Side-chain swaps in a minibinder against TsaE

The target is the tRNA threonylcarbamoyladenosine biosynthesis protein TsaE from Candidatus Cloacimonadota, or possibly one domain of it.

Target sequence: MEPPVTKPKTIKLDSEQDTRDLAAFIAPLLRPGDVICLYGDLGSGKTFFARALAAKLGITDLVDSPSFVLFKEYSGGKFPFYHLDLYRLKNKAEFLDLGITDLIDSGVTLIEWPELAARYLPDRIMNLSLRFVFEGRQRSVEIIAKGRFSDYFV

Starting binder, 67 residues: MEIEIEMRIRRHSPNFLLVELLFRDKNGKLRRKRRIYLYFPDFSLEEKAEVLREVARWSEQIVRLAL

A model of the two together, with the target as the first chain:
């Protein structure tokens, strides 16, 4: 049986507070095992959202990923928080060495560069995808929700 | 509140280092743990130096935000 999928919903982000409000809306919906994919160019607001979301989960020290850090684990918040940036990953053997698949079900996973992740992750439902766009002096986010998230982004 | 901070660096696998920051209160209770998995294969000396500089930046930021 195929899980429900919404058509993309676009929300304007006219200020940093709008991005914080989006994070505040999403955070209480999250459960261990959820995977959130973040798309968008540099400067699109993606990193700001990631920090705002992490803060709502009790992780106030999320910093930008250096280019050589692929996987971060944070404990001490509401539940384990996992931050992946798969930009440098070359093959599946390197991915498996990280041990990420053993951990995903225990916490919330946030993936930057999710196009690369699809090659190496099991066929798990990426429940929430956010594409941050900066075009014509406007910031917005396109949201695609699957499964249980589809009810919240009609 | 006094927080004791310990940094550990070890080889996770042939391609990765694991860096941990452990934050303990005065009673030794672990309050936070931060782990990063660094891509660290058989790099050139210059590449290794760049990675270690990034670890230093990451750890400084995390410690600063914890204080």
């Amino acid at each position: 049986m195929e899980p429900p999928v919404t058509k993309p919903k676009t929300i304007k982000l006219d200020s940093e507070q709008d991005t914080r409000d989006l994070a505040a809306f999403i955070a209480p919906l999250l459960r261990p095992g959820d995977v959130i994919c973040l798309y968008g160019d540099l400067g699109s607001g993606k990193t700001f959202f990631a920090r705002a979301l992490a803060a709502k989960l009790g992780i106030t020290d999320l910093v930008d990923s250096p280019s050589f850090v692929l996987f971060k684990e944070y404990s001490g918040g509401k539940f384990p928080f996992y931050h992946l940036d798969l930009y440098r990953l070359k093959n599946k053997a390197e991915f498996l060495d990280l041990g990420i698949t053993d951990l995903i079900d225990s916490g919330v996973t946030l993936i930057e560069w999710p196009e690369l992740a699809a090659r190496y992750l099991p066929d798990r439902i990426m429940n929430l995808s956010l594409r941050f766009v900066f075009e014509g002096r406007q910031r917005s986010v396109e949201i695609i929700a699957k499964g249980r998230f589809s009810d919240y982004f009609v | 509140m006094e927080i004791e901070i310990e940094m550990r660096i070890r080889r996770h696998s042939p391609n990765f280092l694991l860096v941990e920051l452990l934050f303990r209160d005065k009673n030794g209770k672990l309050r936070r743990k931060r782990r990063i998995y660094l891509y660290f294969p058989d790099f050139s000396l210059e590449e290794k130096a760049e990675v270690l500089r990034e670890v230093a930046r990451w750890s400084e930021q995390i410690v600063r935000l914890a204080l």

The site centres on a target strand running from L70 to S75. Around it lie target loops carrying D61, F68, V69, R88 and K90, and helical residues E94, D97 and L98. All structures and binding outcomes here are computed, not measured. Each mutant is compared with the parent sequence, meaning the best design so far.

Problem: Categorise the binder swaps L21M and K33R, made together: affinity-enhancing, affinity-reducing or affinity-neutral.

Solution: Affinity-reducing, by prediction, so neither is kept. On the binder's third strand, K33 hydrogen-bonds through its backbone to target S75, whereas R33 only grazes target E73. Position 21, on the second strand, has no lasting target contact either way. The lost pairing may matter, but the two swaps cannot be separated.

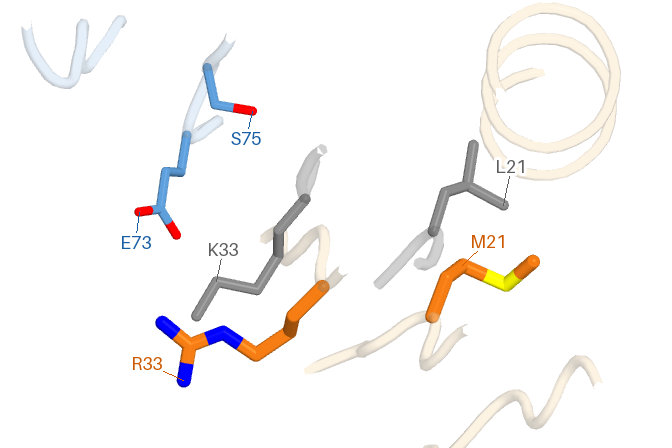
Binder swaps K33R and L21M with target E73 and S75, showing old side chains in gray, new ones in orange and target residues in blue. Here and below, any dashes link polar atoms that lie close in one sampled model; the text counts only contacts that most of the models share.

Problem: Will L38A with F40E let the binder engage the target more strongly?

Solution: Yes, more strongly in the model, and this mutant becomes the parent sequence. Binder L38 rests against target V69, while A38 pairs backbones with target F68. In the binder's loop, F40 has no steady partner, but E40 forms a salt bridge with target K90, despite the like charge of target E94 nearby. The pose also shifts: binder R34 replaces R35 in pairing with target E73, suggesting that the strand slides by one residue. Neither swap can be credited alone.

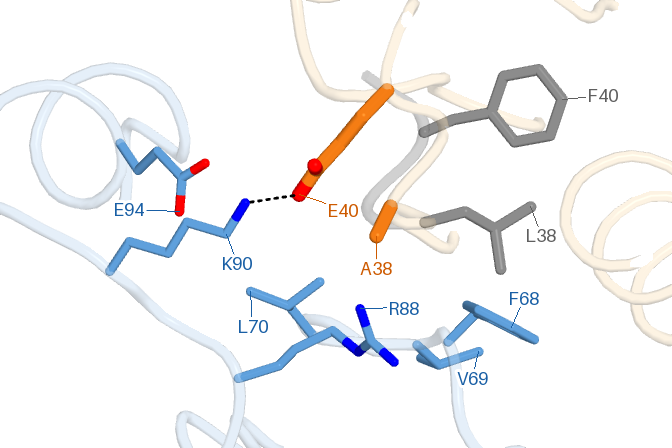
Binder swaps L38A and F40E with target F68, V69, K90 and E94.

Problem: Is D42E a gain-of-affinity substitution?

Solution: No, predicted affinity is about unchanged, and D42 stays. This binder loop position makes no steady target contact with either acid, so the extra methylene probably has nothing to engage.

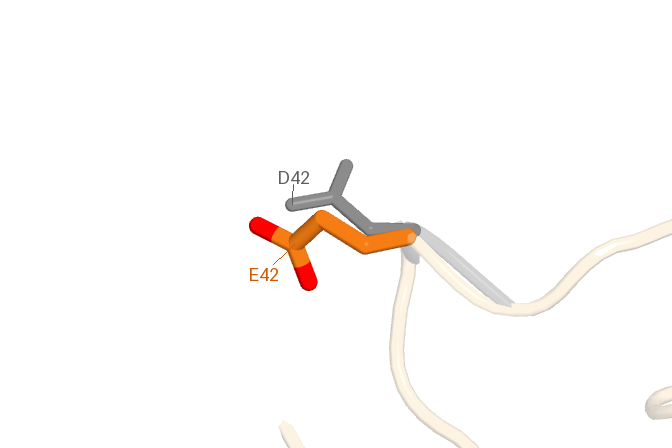
Binder swap D42E, with no target residue near enough to draw.

Problem: Comment on whether S13L with R32M favours or disfavours binding to the target.

Solution: The pair strongly disfavours predicted binding and is dropped. In the parent sequence, binder S13 lies against target D97, and binder R32 forms a salt bridge with target E73. The mutant cannot be placed reliably, so its contacts are unknown. Hydrophobic side chains plausibly make poor partners for these two acids.

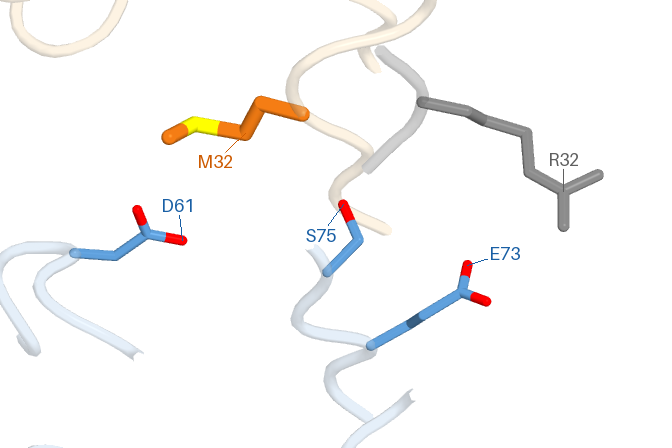
Binder swap R32M, overlaid on the parent sequence's pose, with target D61, E73 and S75.

Problem: State whether K33R with R35I is favourable or unfavourable for binding.

Solution: Neither; it looks neutral in the model, and the parent sequence stands. Binder R33 keeps the lysine's salt bridge to target D61 and also reaches target Y74 and the S75 backbone. Binder I35 touches target V69 and K72 as R35 does, shedding both a salt bridge to target D64 and a like-charge approach to K72. Gains and losses may cancel.

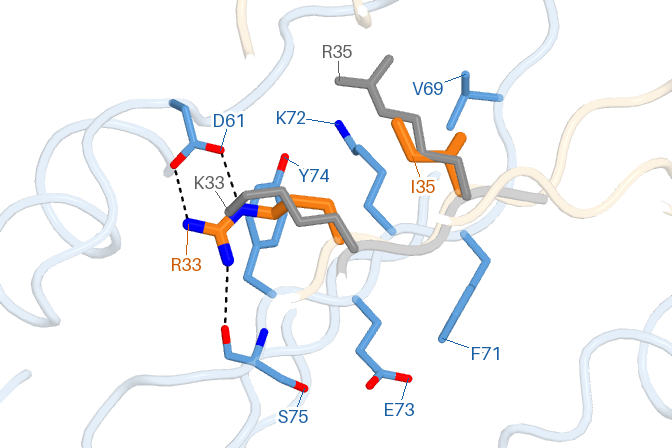
Binder swaps K33R and R35I with target D61, V69, K72, Y74 and S75.

Problem: Categorise A38Q with E47L: affinity-enhancing, affinity-reducing or affinity-neutral.

Solution: Sharply affinity-reducing, as computed, and both are discarded. Binder A38 pairs backbones with target F68, which E47 of the binder's helix also touches. The model finds no dependable pose for the mutant. Glutamine may crowd the strand pairing, or leucine may disturb the helix contact, but neither cause is isolated.

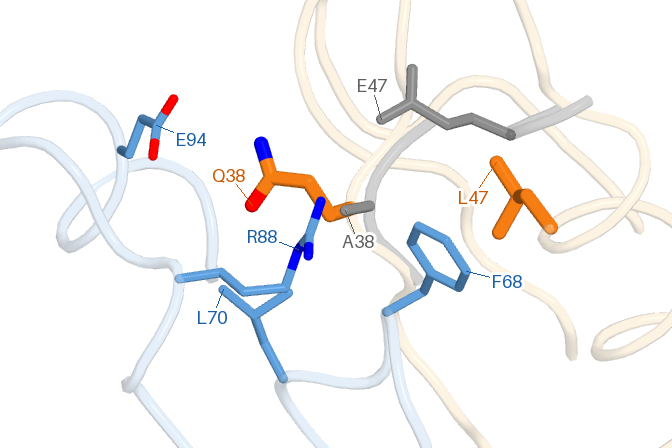
Binder swaps A38Q and E47L with target F68, L70, R88 and E94.

Problem: Will F16M with R35I let the binder engage the target more strongly?

Solution: No, about as strongly by prediction, so neither carries forward. Binder M16 covers the same target patch as F16: L70, E94, D97 and L98. Binder I35 again holds on to target V69 and K72. A flexible hydrophobic side chain seems able to stand in for the ring at 16, at least in this pairing.

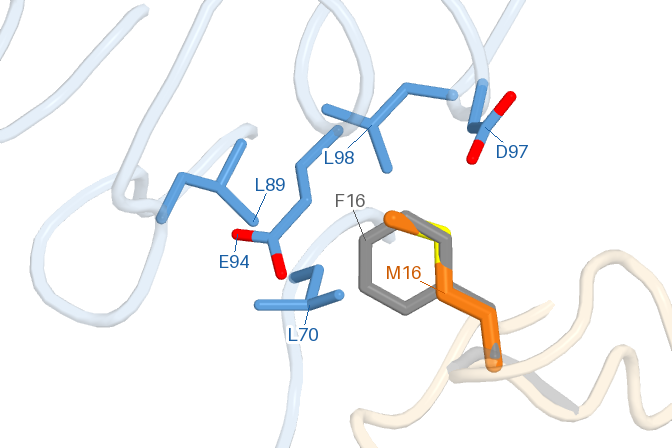
Binder swap F16M with target L70, E94, D97 and L98.

Problem: Is E40F with R57E a gain-of-affinity change?

Solution: No, modelled affinity stays about level, and the parent sequence is retained. Binder F40 gives up the salt bridge to target K90 and leans on target E94 without charge repulsion. Binder helix position 57 has no regular target contact before or after. The K90 salt bridge therefore appears dispensable.

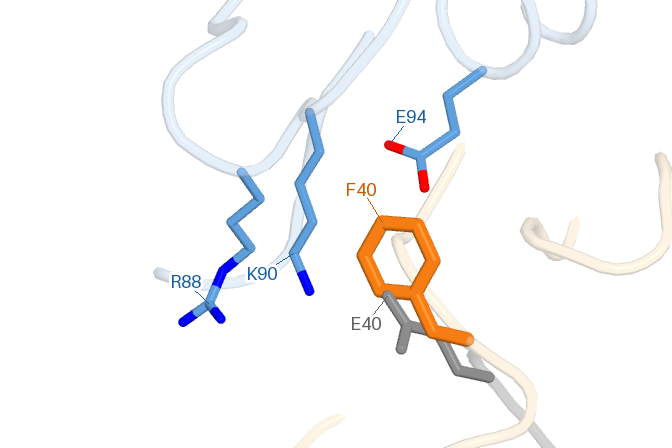
Binder swap E40F with target R88, K90 and E94.

Problem: Comment on whether K33R with Y39F favours or disfavours binding to the target.

Solution: It favours predicted binding, and both swaps join the parent sequence. Binder R33 preserves the salt bridge to target D61, adds packing against D61 and Y74, and hydrogen-bonds to the target's S75 backbone. Binder L65 also meets D61. Binder position 39 has no stable target contact as either residue. Arginine's broad, flat charged group plausibly suits an acid beside an aromatic ring, but K33R brings no gain in its earlier pairings, so it cannot take sole credit.

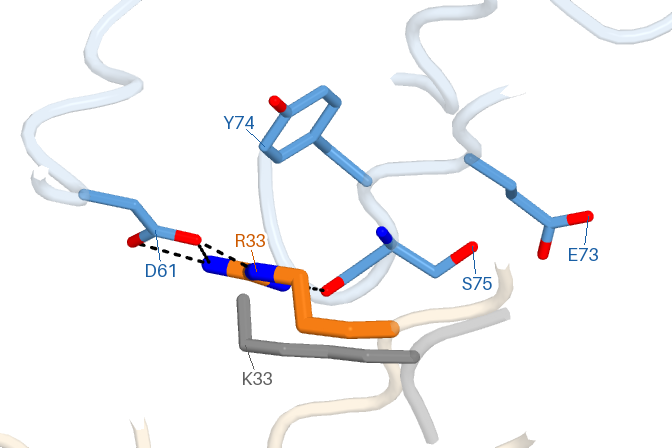
Binder swap K33R with target D61, Y74 and S75.

Problem: State whether R35D with I36R is favourable or unfavourable for binding.

Solution: Very unfavourable in the model, so both are rejected. Binder D35 still touches target V69 and K72. Binder R36 keeps the isoleucine's backbone bonds to target L70 and F71 and adds a salt bridge to target E73, but brings a charged side chain against the target's hydrophobic F71 and L98. Meanwhile binder R32 and R33 lose their salt bridges to target E73 and D61. That mismatch and those losses may outweigh the new bridge.

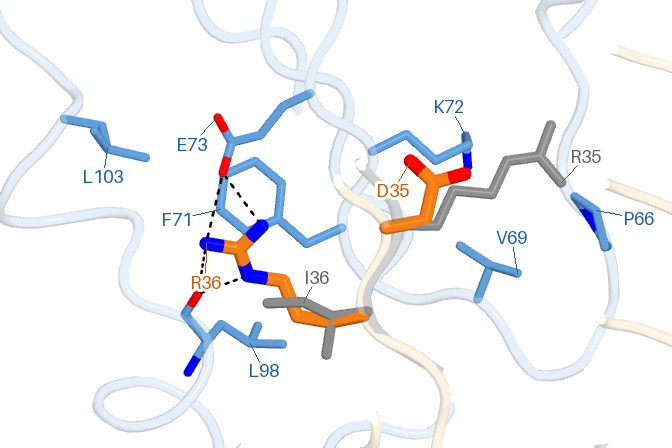
Binder swaps R35D and I36R with target V69, F71, K72, E73 and L98.

Problem: Categorise R31I with E50S: affinity-enhancing, affinity-reducing or affinity-neutral.

Solution: Affinity-reducing by a large predicted margin, and neither is adopted. Binder R31 only brushes target S75, G76 and G77, while binder E50 sits against target F68. No trustworthy pose emerges for the mutant. Serine may be too short to cover F68, though these contacts do not fully explain so large a drop.

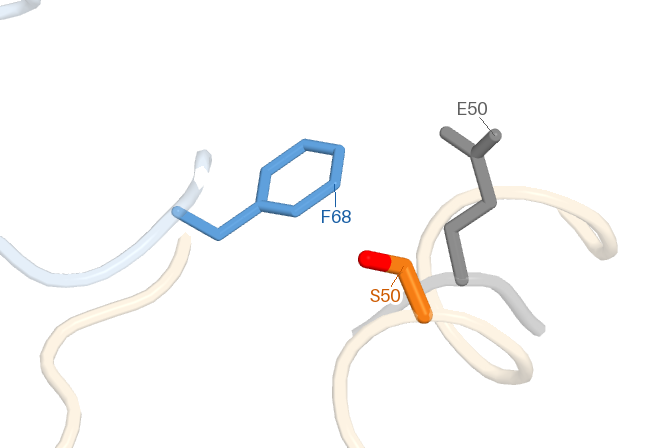
Binder swap E50S, overlaid on the parent sequence's pose, with target F68.

Problem: Will R35K let the binder engage the target more strongly?

Solution: No, less strongly as modelled, so R35 remains. Both side chains lie against target V69 and K72, and lysine even avoids the close approach to K72's positive charge. The contacts do not account for the loss.

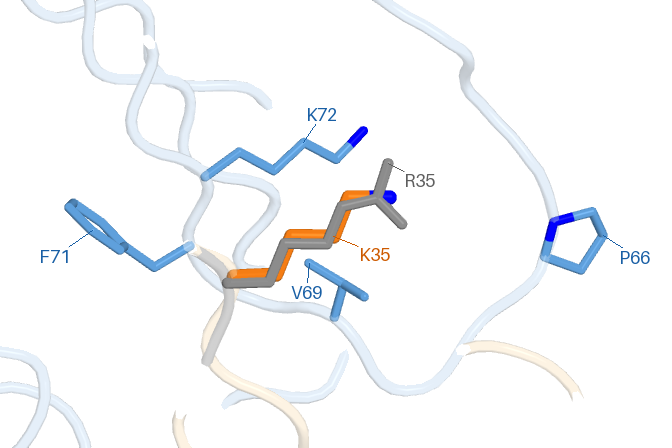
Binder swap R35K with target P66, V69, F71 and K72.

Problem: Is R35T with E54L a gain-of-affinity change?

Solution: No, it greatly reduces predicted affinity and is set aside. Binder E54 packs along target P66, S67 and F68 and hydrogen-bonds to the backbone of the last two, which a leucine side chain cannot do. Threonine at binder position 35 also has less reach toward target V69 and K72. Either could matter, but the mutant's placement is too uncertain to tell.

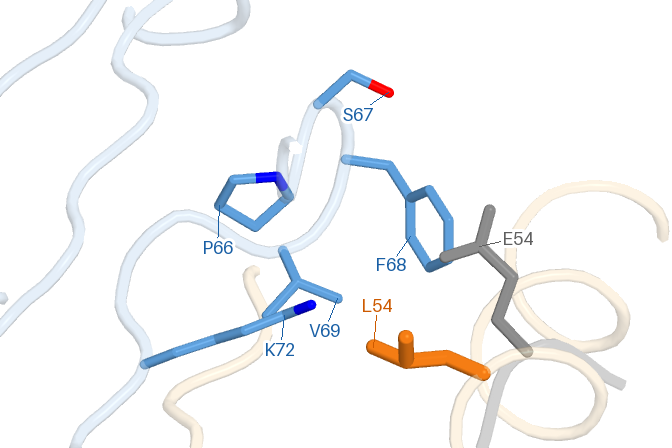
Binder swap E54L with target P66, S67 and F68.

Problem: Comment on whether R33M favours or disfavours binding to the target.

Solution: It is predicted to do neither, and R33 stays. Binder M33 still rests on target D61 and Y74, without the salt bridge or the hydrogen bond to target S75. Binder R31 picks up bonds to S75 instead. Packing may thus matter more than charge at 33, or the neighbour may compensate.

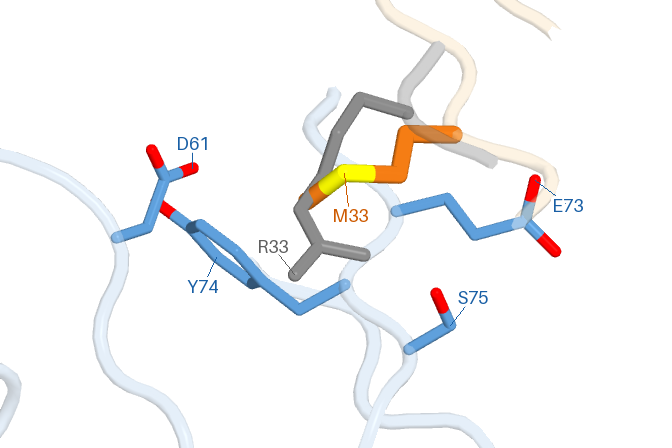
Binder swap R33M with target D61, Y74 and S75.

Problem: State whether R33E with R34Y is favourable or unfavourable for binding.

Solution: Neither; the computed effect looks neutral, and the parent sequence holds. Binder E33 faces the like charge of target D61 but hydrogen-bonds to target S75, while binder R31 takes over the D61 salt bridge. Binder Y34 keeps the backbone pairing with target E73, trading a salt bridge there for contact with target F71. These exchanges seem to balance.

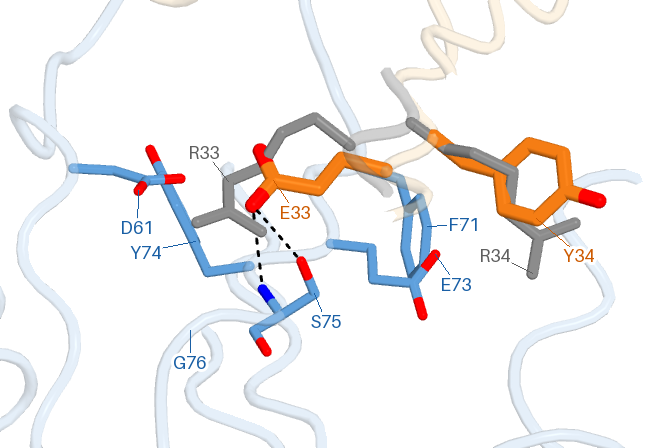
Binder swaps R33E and R34Y with target D61, F71, E73 and S75.

Problem: Categorise Y37L: affinity-enhancing, affinity-reducing or affinity-neutral.

Solution: Affinity-enhancing, by prediction, and the swap is kept. Binder L37 touches target F68 and V69, just as the tyrosine does. Next door, binder A38 gains packing against target F68 and R88, although binder F43 leaves F68 and binder E54 leaves target S67. The smaller leucine may let the strand settle more snugly against this hydrophobic loop.

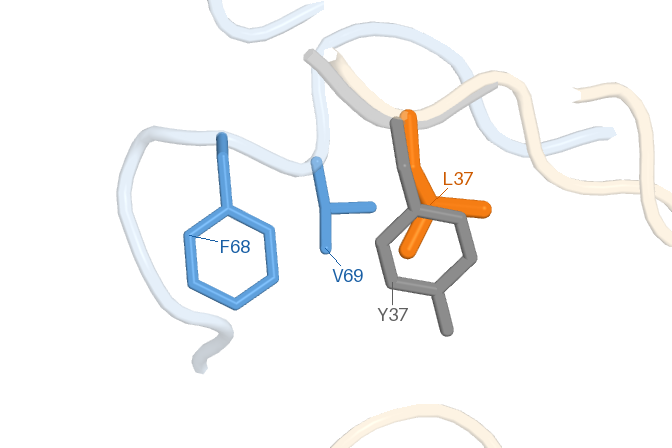
Binder swap Y37L with target F68 and V69.

The best design overall carries K33R, Y37L, L38A, Y39F and F40E. It is predicted to bind far better than the starting design, with a confidently modelled interface.

Final binder: MEIEIEMRIRRHSPNFLLVELLFRDKNGKLRRRRRILAFEPDFSLEEKAEVLREVARWSEQIVRLAL

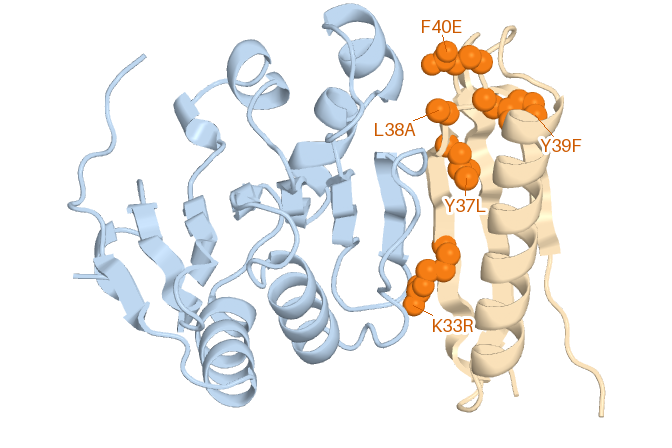
The whole final complex, with the target in pale blue, the binder in pale orange and side chains that differ from the start as orange spheres.

The predictions favour a binder whose third strand, from 32 to 38, pairs backbones with the target between F68 and S75. Along that strand they favour hydrophobic I36 against target F71 and L98, leucine over tyrosine at 37, and arginine over lysine at 35. Small A38 and arginines at 32 to 34, facing target D61 and E73, belong to the best design, though 33 and 34 tolerate other side chains. On either flank, a hydrophobic residue at binder position 16 covers target L70 and L98, and binder E50, V51 and E54 gather around target F68.

The predictions disfavour the mutants that put an acid at binder position 35 with a base at 36, make 13 and 32 hydrophobic, or alter the contacts to target F68 through A38Q, E47L, E50S or E54L. Each of these warnings comes from a double swap, so it applies most securely to the pair tested.